Reading substitutions in a nanobody against a Rap1a domain protein

The starting design is a 117-residue nanobody that sits against a mostly helical surface of its target, reaching it with all three CDR loops. The target is a Rap1a immunity protein domain-containing protein from Hyphomicrobiales, and the sequence shown may be just one domain of it. All structures here are computed rather than measured, and each change in binding reflects how a structure prediction model scores that variant's interface.

Target sequence: MTRARKLKISSILAGSLVFAIDSTAFADQQFDADKVMKEMDEVQRYTYLAGVIEGLAVARYMKDGKQSAGMNCIYDWFYDDKSTVDTIYAAFRKYGTYPPGSVVDVLAKQKCGE

Starting nanobody: QVQLQESGGGLVEAGGSLRLSCLGSGLALIFYLVGWFRQAPGKEREFVASIYISSGIPNYADSVKGRFTISRDNAKNTVYLQMSSLKPEDTAVYYCAGKRPLKDTVWGQGTQVTVSS

In silico complex, binder last:
């Protein structure tokens, strides 16, 4: 390693700068809401969201002891409310480092309860 | 143009069974929810059963729960209503209906079911 590497280690920055560099590189590899907004086109994003919604709706049905009301609310919220996709996109921009499924789950619970 | 076509209606004795079919070109790709409604003469159209196409999870009106079963075969773009223990009160025109994102419900033309006593 060159003298620059020795200096870098010597400053250890100490360690937080080194770890910050590693954390930055590691964060670029993680799938999060920001990657959905930056790396998908509109069709890909909608298809991704539909898959998340289908999973959340079925999970809610099972959690509710196979009662349909919560599941129906989630389906209606996503498929029958013109504002929902833009609401989700705004949340993905605000919470870009979060897993996108978690962001959608929170929004669905805000709309349709737990 | 999206269309739904019902079949399988007819005359049946009380206690009997019928299976209705709802066929639509691309049904499994177009609709997220497909259901059956019925209308007796002089009455309003009423919900019978529905099924979410992807999950296969059904929903039933109380009046048919335990007697009717809704199912789907996505490869055939078909939704079925198996009707058992039929009663004269089940006599109606049965309509298939499909829901699409942000669009009006698509209705079939209906099939007559007559349950004689």
């Amino acid at each position: 390693m060159t003298r620059a590497r020795k200096l870098k280690i010597s400053s250890i920055l100490a360690g937080s700068l080194v770890f910050a560099i590693d954390s930055t590189a590691f964060a670029d590899q993680q799938f999060d809401a920001d990657k959905v907004m930056k790396e998908m086109d509109e069709v890909q994003r909608y298809t991704y969201l539909a898959g998340v919604i289908e999973g959340l709706a079925v999970a809610r049905y099972m959690k509710d002891g196979k009662q349909s009301a919560g599941m129906n609310c989630i389906y209606d919220w996503f498929y029958d409310d013109k504002s929902t996709v833009d609401t989700i996109y705004a949340a993905f921009r605000k919470y870009g480092t979060y897993p996108p499924g978690s962001v959608v789950d929170v929004l669905a619970k805000q709309k349709c309860g737990e | 143009q999206v269309q739904l076509q019902e079949s399988g209606g007819g005359l049946v004795e009380a206690g009997g069974s019928l299976r209705l079919s709802c066929l639509g070109s691309g049904l499994a790709l177009i609709f997220y929810l497909v259901g059956w409604f019925r209308q007796a003469p002089g009455k309003e159209r009423e919900f019978v059963a529905s099924i979410y196409i992807s999950s296969g999870i059904p929903n039933y009106a109380d009046s048919v729960k335990g007697r009717f079963t809704i199912s789907r075969d996505n490869a055939k773009n078909t939704v079925y209503l198996q009707m058992s223990s039929l009663k004269p009160e089940d006599t109606a025109v049965y309509y298939c209906a499909g829901k699409r994102p942000l669009k009006d419900t698509v209705w079939g033309q209906g099939t007559q079911v007559t349950v004689s006593s």

Residues are numbered sequentially along each chain, not by an antibody scheme. In CDR2, the nanobody's Y52 rests against target M71 and Y75 and hydrogen-bonds to target N72, while its I57 lies against target V58, Y61 and M71. Nanobody Y32 in CDR1 and P101 in CDR3 both meet target Y79. Also in CDR3, K99 forms a salt bridge with target D80, and L102 makes a backbone-to-backbone hydrogen bond with target Y79 while lying along target D80, D81 and K82, where a helix gives way to a loop.

Each candidate carries a substitution in the nanobody and is compared with the incumbent, the best design so far. The starting design holds that role at the outset.

S54D, in CDR2, is expected to hurt badly. The original serine only grazes target E54, and with aspartate in its place the model finds no convincing way to dock the nanobody. That leaves no new contacts to inspect, but a likely cause is repulsion between the added carboxylate and the target's glutamate.

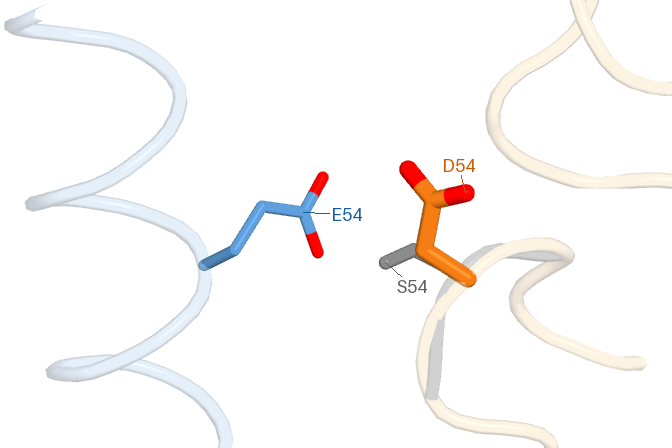
S54D beside target E54, with the variant laid onto the earlier pose, the old side chain in gray, the new one in orange and target residues in blue. Here and below, any dashes link polar atoms that lie close in one sampled model; a bond that most other predictions lack is treated as absent in the text.

Y52M, also in CDR2, is far inferior by the score. Tyrosine offers a flat ring to target M71 and Y75 along with a hydrogen bond to N72, whereas the methionine variant has no reliable placement. Methionine is hydrophobic, but its flexible chain probably cannot reproduce that pairing of shape and polarity.

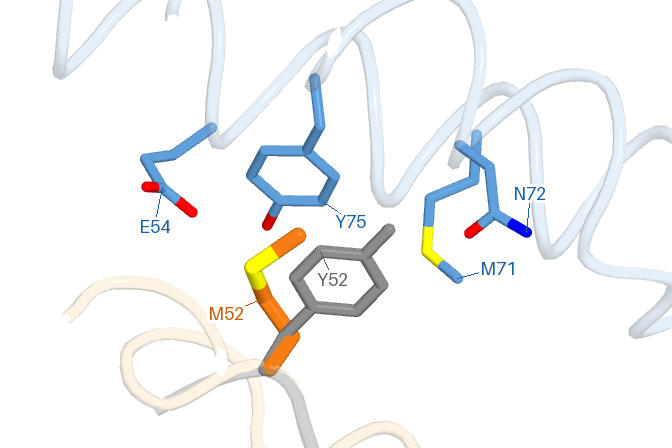
Y52M overlaid on the earlier pose, with target E54, M71, N72 and Y75.

With Y52V, the candidate again falls far below the incumbent, and its binding mode is uncertain. Valine is short, branched and nonpolar, so it would be expected to cover less of target M71 and Y75 and to offer no side-chain partner for N72.

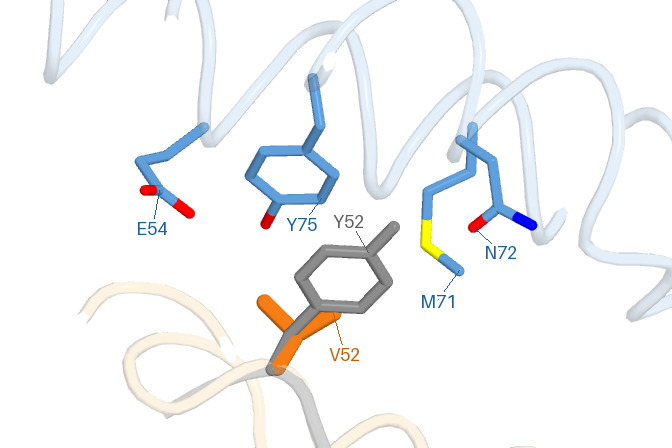
Y52V superimposed on the earlier pose, near target E54, M71, N72 and Y75.

P101N, in CDR3, is expected to do serious harm. The proline lies against target Y79, and the asparagine variant cannot be positioned with confidence. Proline both presents a nonpolar ring to an aromatic neighbor and restricts its own backbone, and losing either property could account for the result.

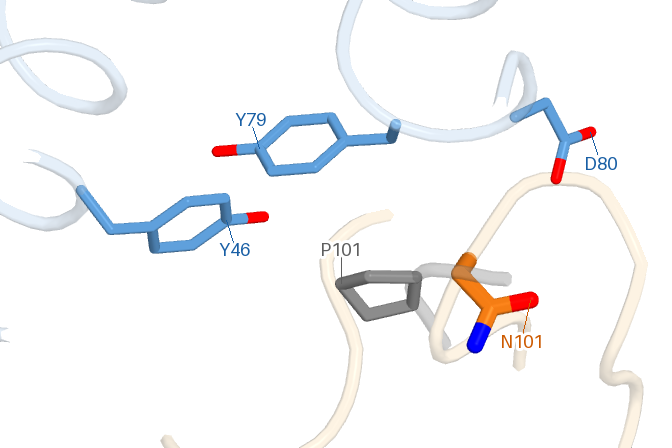
P101N laid onto the earlier pose, with target Y46, Y79 and D80.

The CDR2 substitution S55E scores as greatly inferior. Serine makes only glancing contact with target V58 and Y75, yet glutamate leaves the model without a dependable complex. A light contact need not mean spare room: the longer side chain may crowd these residues, and it brings negative charge toward target E54.

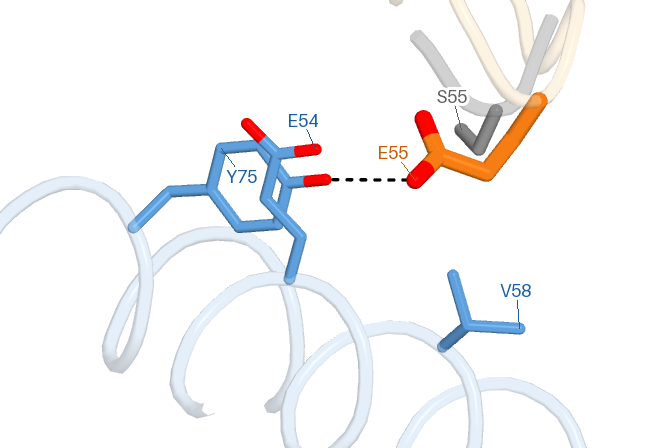
S55E shown with target E54, V58 and Y75.

Y52N is expected to hurt a great deal, and no trustworthy pose emerges. Asparagine can form hydrogen bonds, but it is much shorter than tyrosine. It presumably cannot reach target N72 in the same way or replace the ring's surface against M71 and Y75.

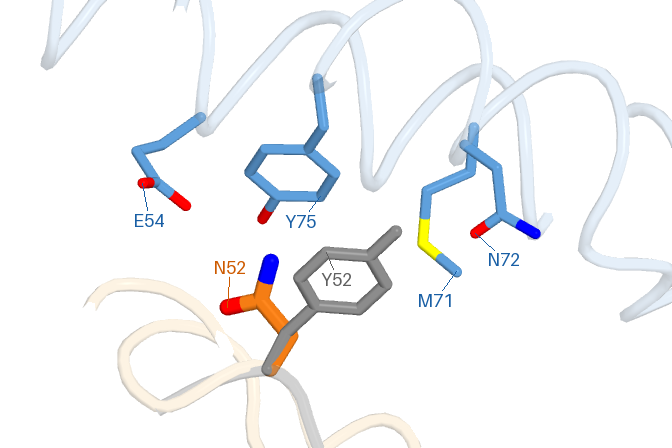
Y52N placed on the earlier pose, alongside target E54, M71, N72 and Y75.

In CDR3, L102F proves far inferior by the score. Leucine fits along target D80, D81 and K82 while its backbone bonds to Y79, and with phenylalanine the predicted docking becomes unreliable. The rigid, larger ring may fit poorly at this helix end, where a small displacement could also disturb the backbone bond.

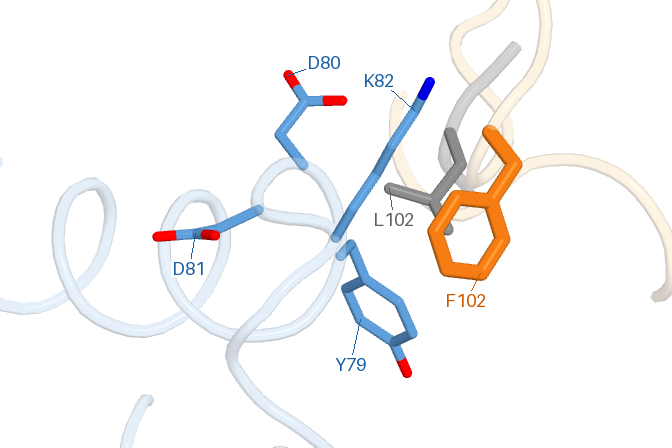
L102F overlaid on the earlier pose, with target Y79, D80, D81 and K82.

Y52F is also expected to hurt severely. Phenylalanine retains the ring that meets target M71 and Y75 and lacks only the hydroxyl, yet the model can no longer settle on a pose. This points to the hydroxyl, plausibly through the hydrogen bond to target N72, as an important part of the fit. Taken together, the replacements at this position suggest a need for a polar group held at the reach of a tyrosine ring.

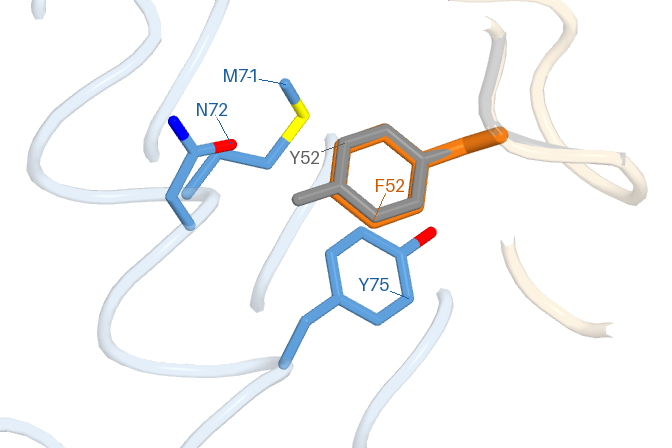
Y52F laid onto the earlier pose, beside target M71, N72 and Y75.

L33A, in CDR1, is expected to help, and this candidate becomes the incumbent. Neither leucine nor alanine makes a consistent contact with the target, so the contacts do not explain the gain. The smaller side chain might let neighboring nanobody residues such as Y32 settle differently, but that is conjecture.

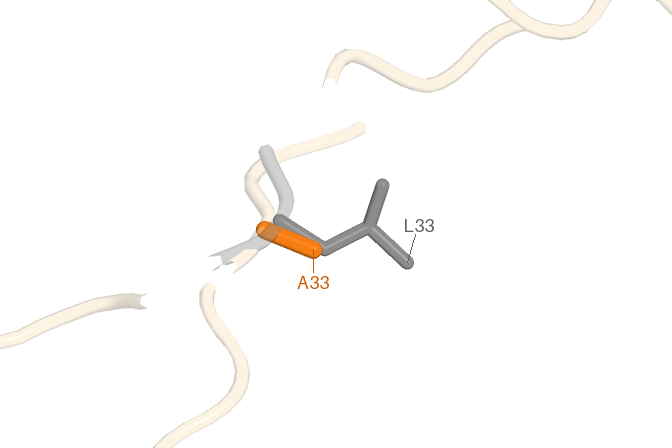
L33A in close-up, with no target residue near enough to be drawn.

Adding I30T, also in CDR1, gives a candidate that is superior by the score, and the incumbent now carries L33A+I30T. This position has no lasting contact with the target before or after, so again there is no direct explanation. Threonine keeps isoleucine's branching while being smaller and more polar, which could suit the loop or its exposure to water.

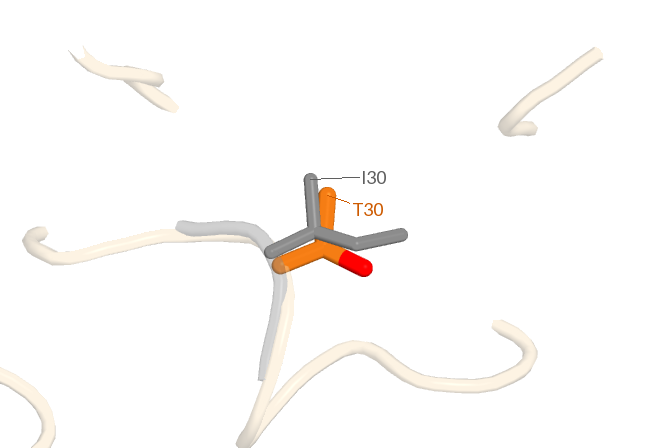
I30T in close-up, where no target residue lies within drawing range.

Y32I, in the same loop, is expected to hurt heavily. Tyrosine lies against target Y79, and the isoleucine variant yields no credible arrangement of the two proteins. A short, branched side chain is probably a poor stand-in for the broad surface one aromatic ring offers another, though the loss of the hydroxyl could matter too.

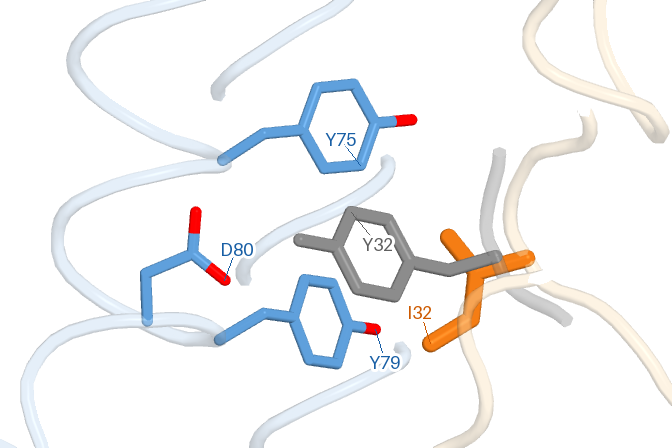
Y32I shown with target Y75, Y79 and D80.

For P101L, the score is far inferior to the incumbent's. Proline's contact with target Y79 gives way to a complex the model cannot define with confidence. Since nonpolar leucine fares poorly just as polar asparagine does, hydrophobicity alone seems insufficient. Proline's compact shape or its restraint on the CDR3 backbone is the likelier requirement.

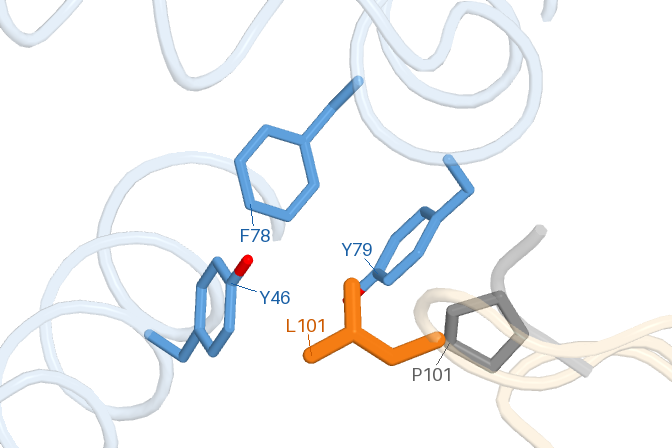
P101L shown with target Y46, F78 and Y79.

L102M is expected to hurt, though less drastically than L102F. Methionine preserves the backbone bond to target Y79 and the contacts with D80, D81 and K82, and it also rests against Y79. Elsewhere, nanobody Y32 gains a hydrogen bond to target D80. These contacts do not account for the decline, although methionine's flexibility may be a cost. More contacts do not necessarily make a better predicted interface.

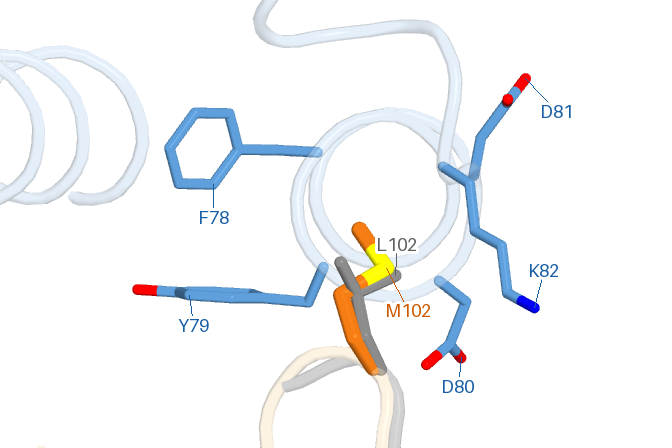
L102M among target F78, Y79, D80, D81 and K82.

L102Q comes out inferior by a wide margin. The backbone bond to target Y79 survives and nanobody Y32 again picks up a hydrogen bond to target D80, but glutamine lies only against K82, giving up leucine's contacts with D80 and D81. Despite the charged surroundings, a polar side chain brings no advantage. Alongside the phenylalanine and methionine results, this suggests that leucine's particular size and branched, nonpolar shape suit the site.

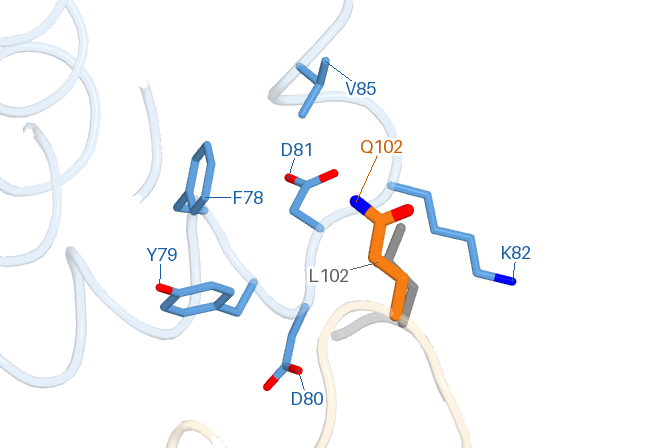
L102Q with target F78, Y79, D80, D81, K82 and V85.

S54K, in CDR2, is expected to help, and it joins L33A+I30T in the incumbent. Where serine merely brushes target E54, lysine lies against it. The model shows no salt bridge, but added contact and a positive charge near the glutamate are plausible benefits. The charge interpretation also fits the opposite outcome for aspartate at this position.

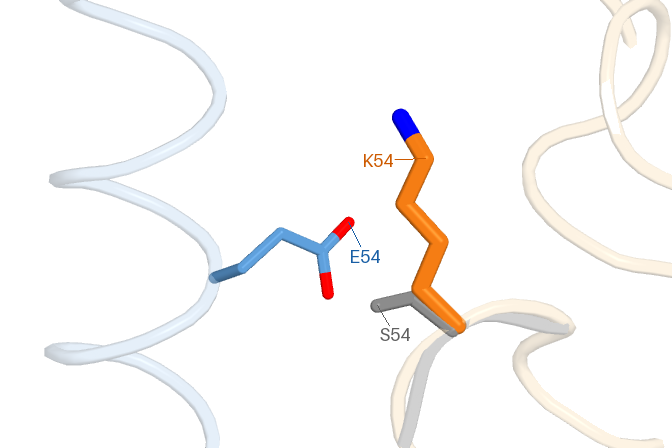
S54K next to target E54.

S55I is far inferior by the score. In the current incumbent, this serine hydrogen-bonds to target Y75, and with isoleucine no well-supported pose remains. Isoleucine has no hydroxyl to offer and adds bulk close to the backbone. Since glutamate also fares badly here, the position seems to favor a small side chain, with serine's hydrogen bonding a possible further benefit.

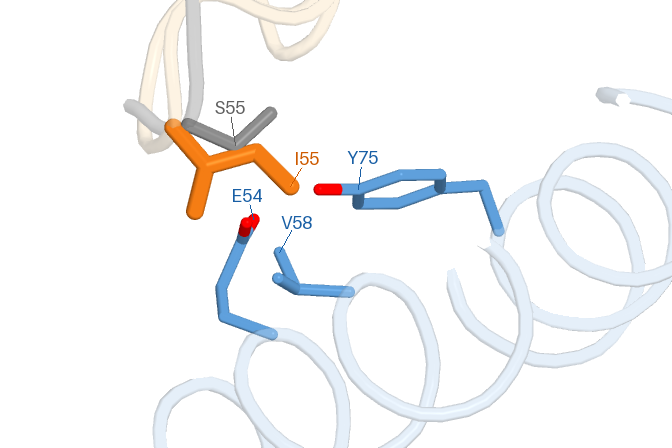
S55I superimposed on the earlier pose, with target E54, V58 and Y75.

The best design overall is I30T+L33A+S54K, which is far superior to the starting design by the score and has a confidently predicted interface. It keeps the original contacts of nanobody Y32, Y52, I57, K99, P101 and L102. In addition, its K54 lies against target E54, its S55 hydrogen-bonds to target Y75, and its N59 hydrogen-bonds to target S68.

Final nanobody: QVQLQESGGGLVEAGGSLRLSCLGSGLALTFYAVGWFRQAPGKEREFVASIYIKSGIPNYADSVKGRFTISRDNAKNTVYLQMSSLKPEDTAVYYCAGKRPLKDTVWGQGTQVTVSS

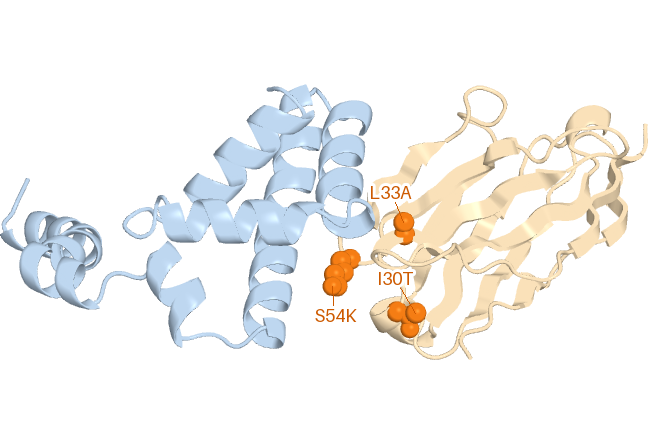
The whole final complex, with the target in pale blue, the nanobody in pale orange and the side chains that differ from the start as orange spheres.

Against this target, the predictions favor a binder that holds two neighboring patches. Around target M71, N72 and Y75, they favor tyrosine at nanobody position 52, hydroxyl included, and a small serine at 55. Around target Y79 through K82, they favor tyrosine at 32, proline at 101 and leucine at 102. Nanobody I57 on the hydrophobic patch of target V58, Y61 and M71, K99 opposite target D80, and N59 beside target S68 also contribute modelled contacts, though no candidate tests them.

The predicted gains lie at the margins: lysine at nanobody position 54, facing target E54, and the smaller threonine and alanine at 30 and 33, which make no regular contact with the target. The predictions argue against acidic residues at 54 and 55, bulk at 55, and replacing the residues at 32, 52, 101 or 102, where even chemically similar side chains can be expected to weaken binding.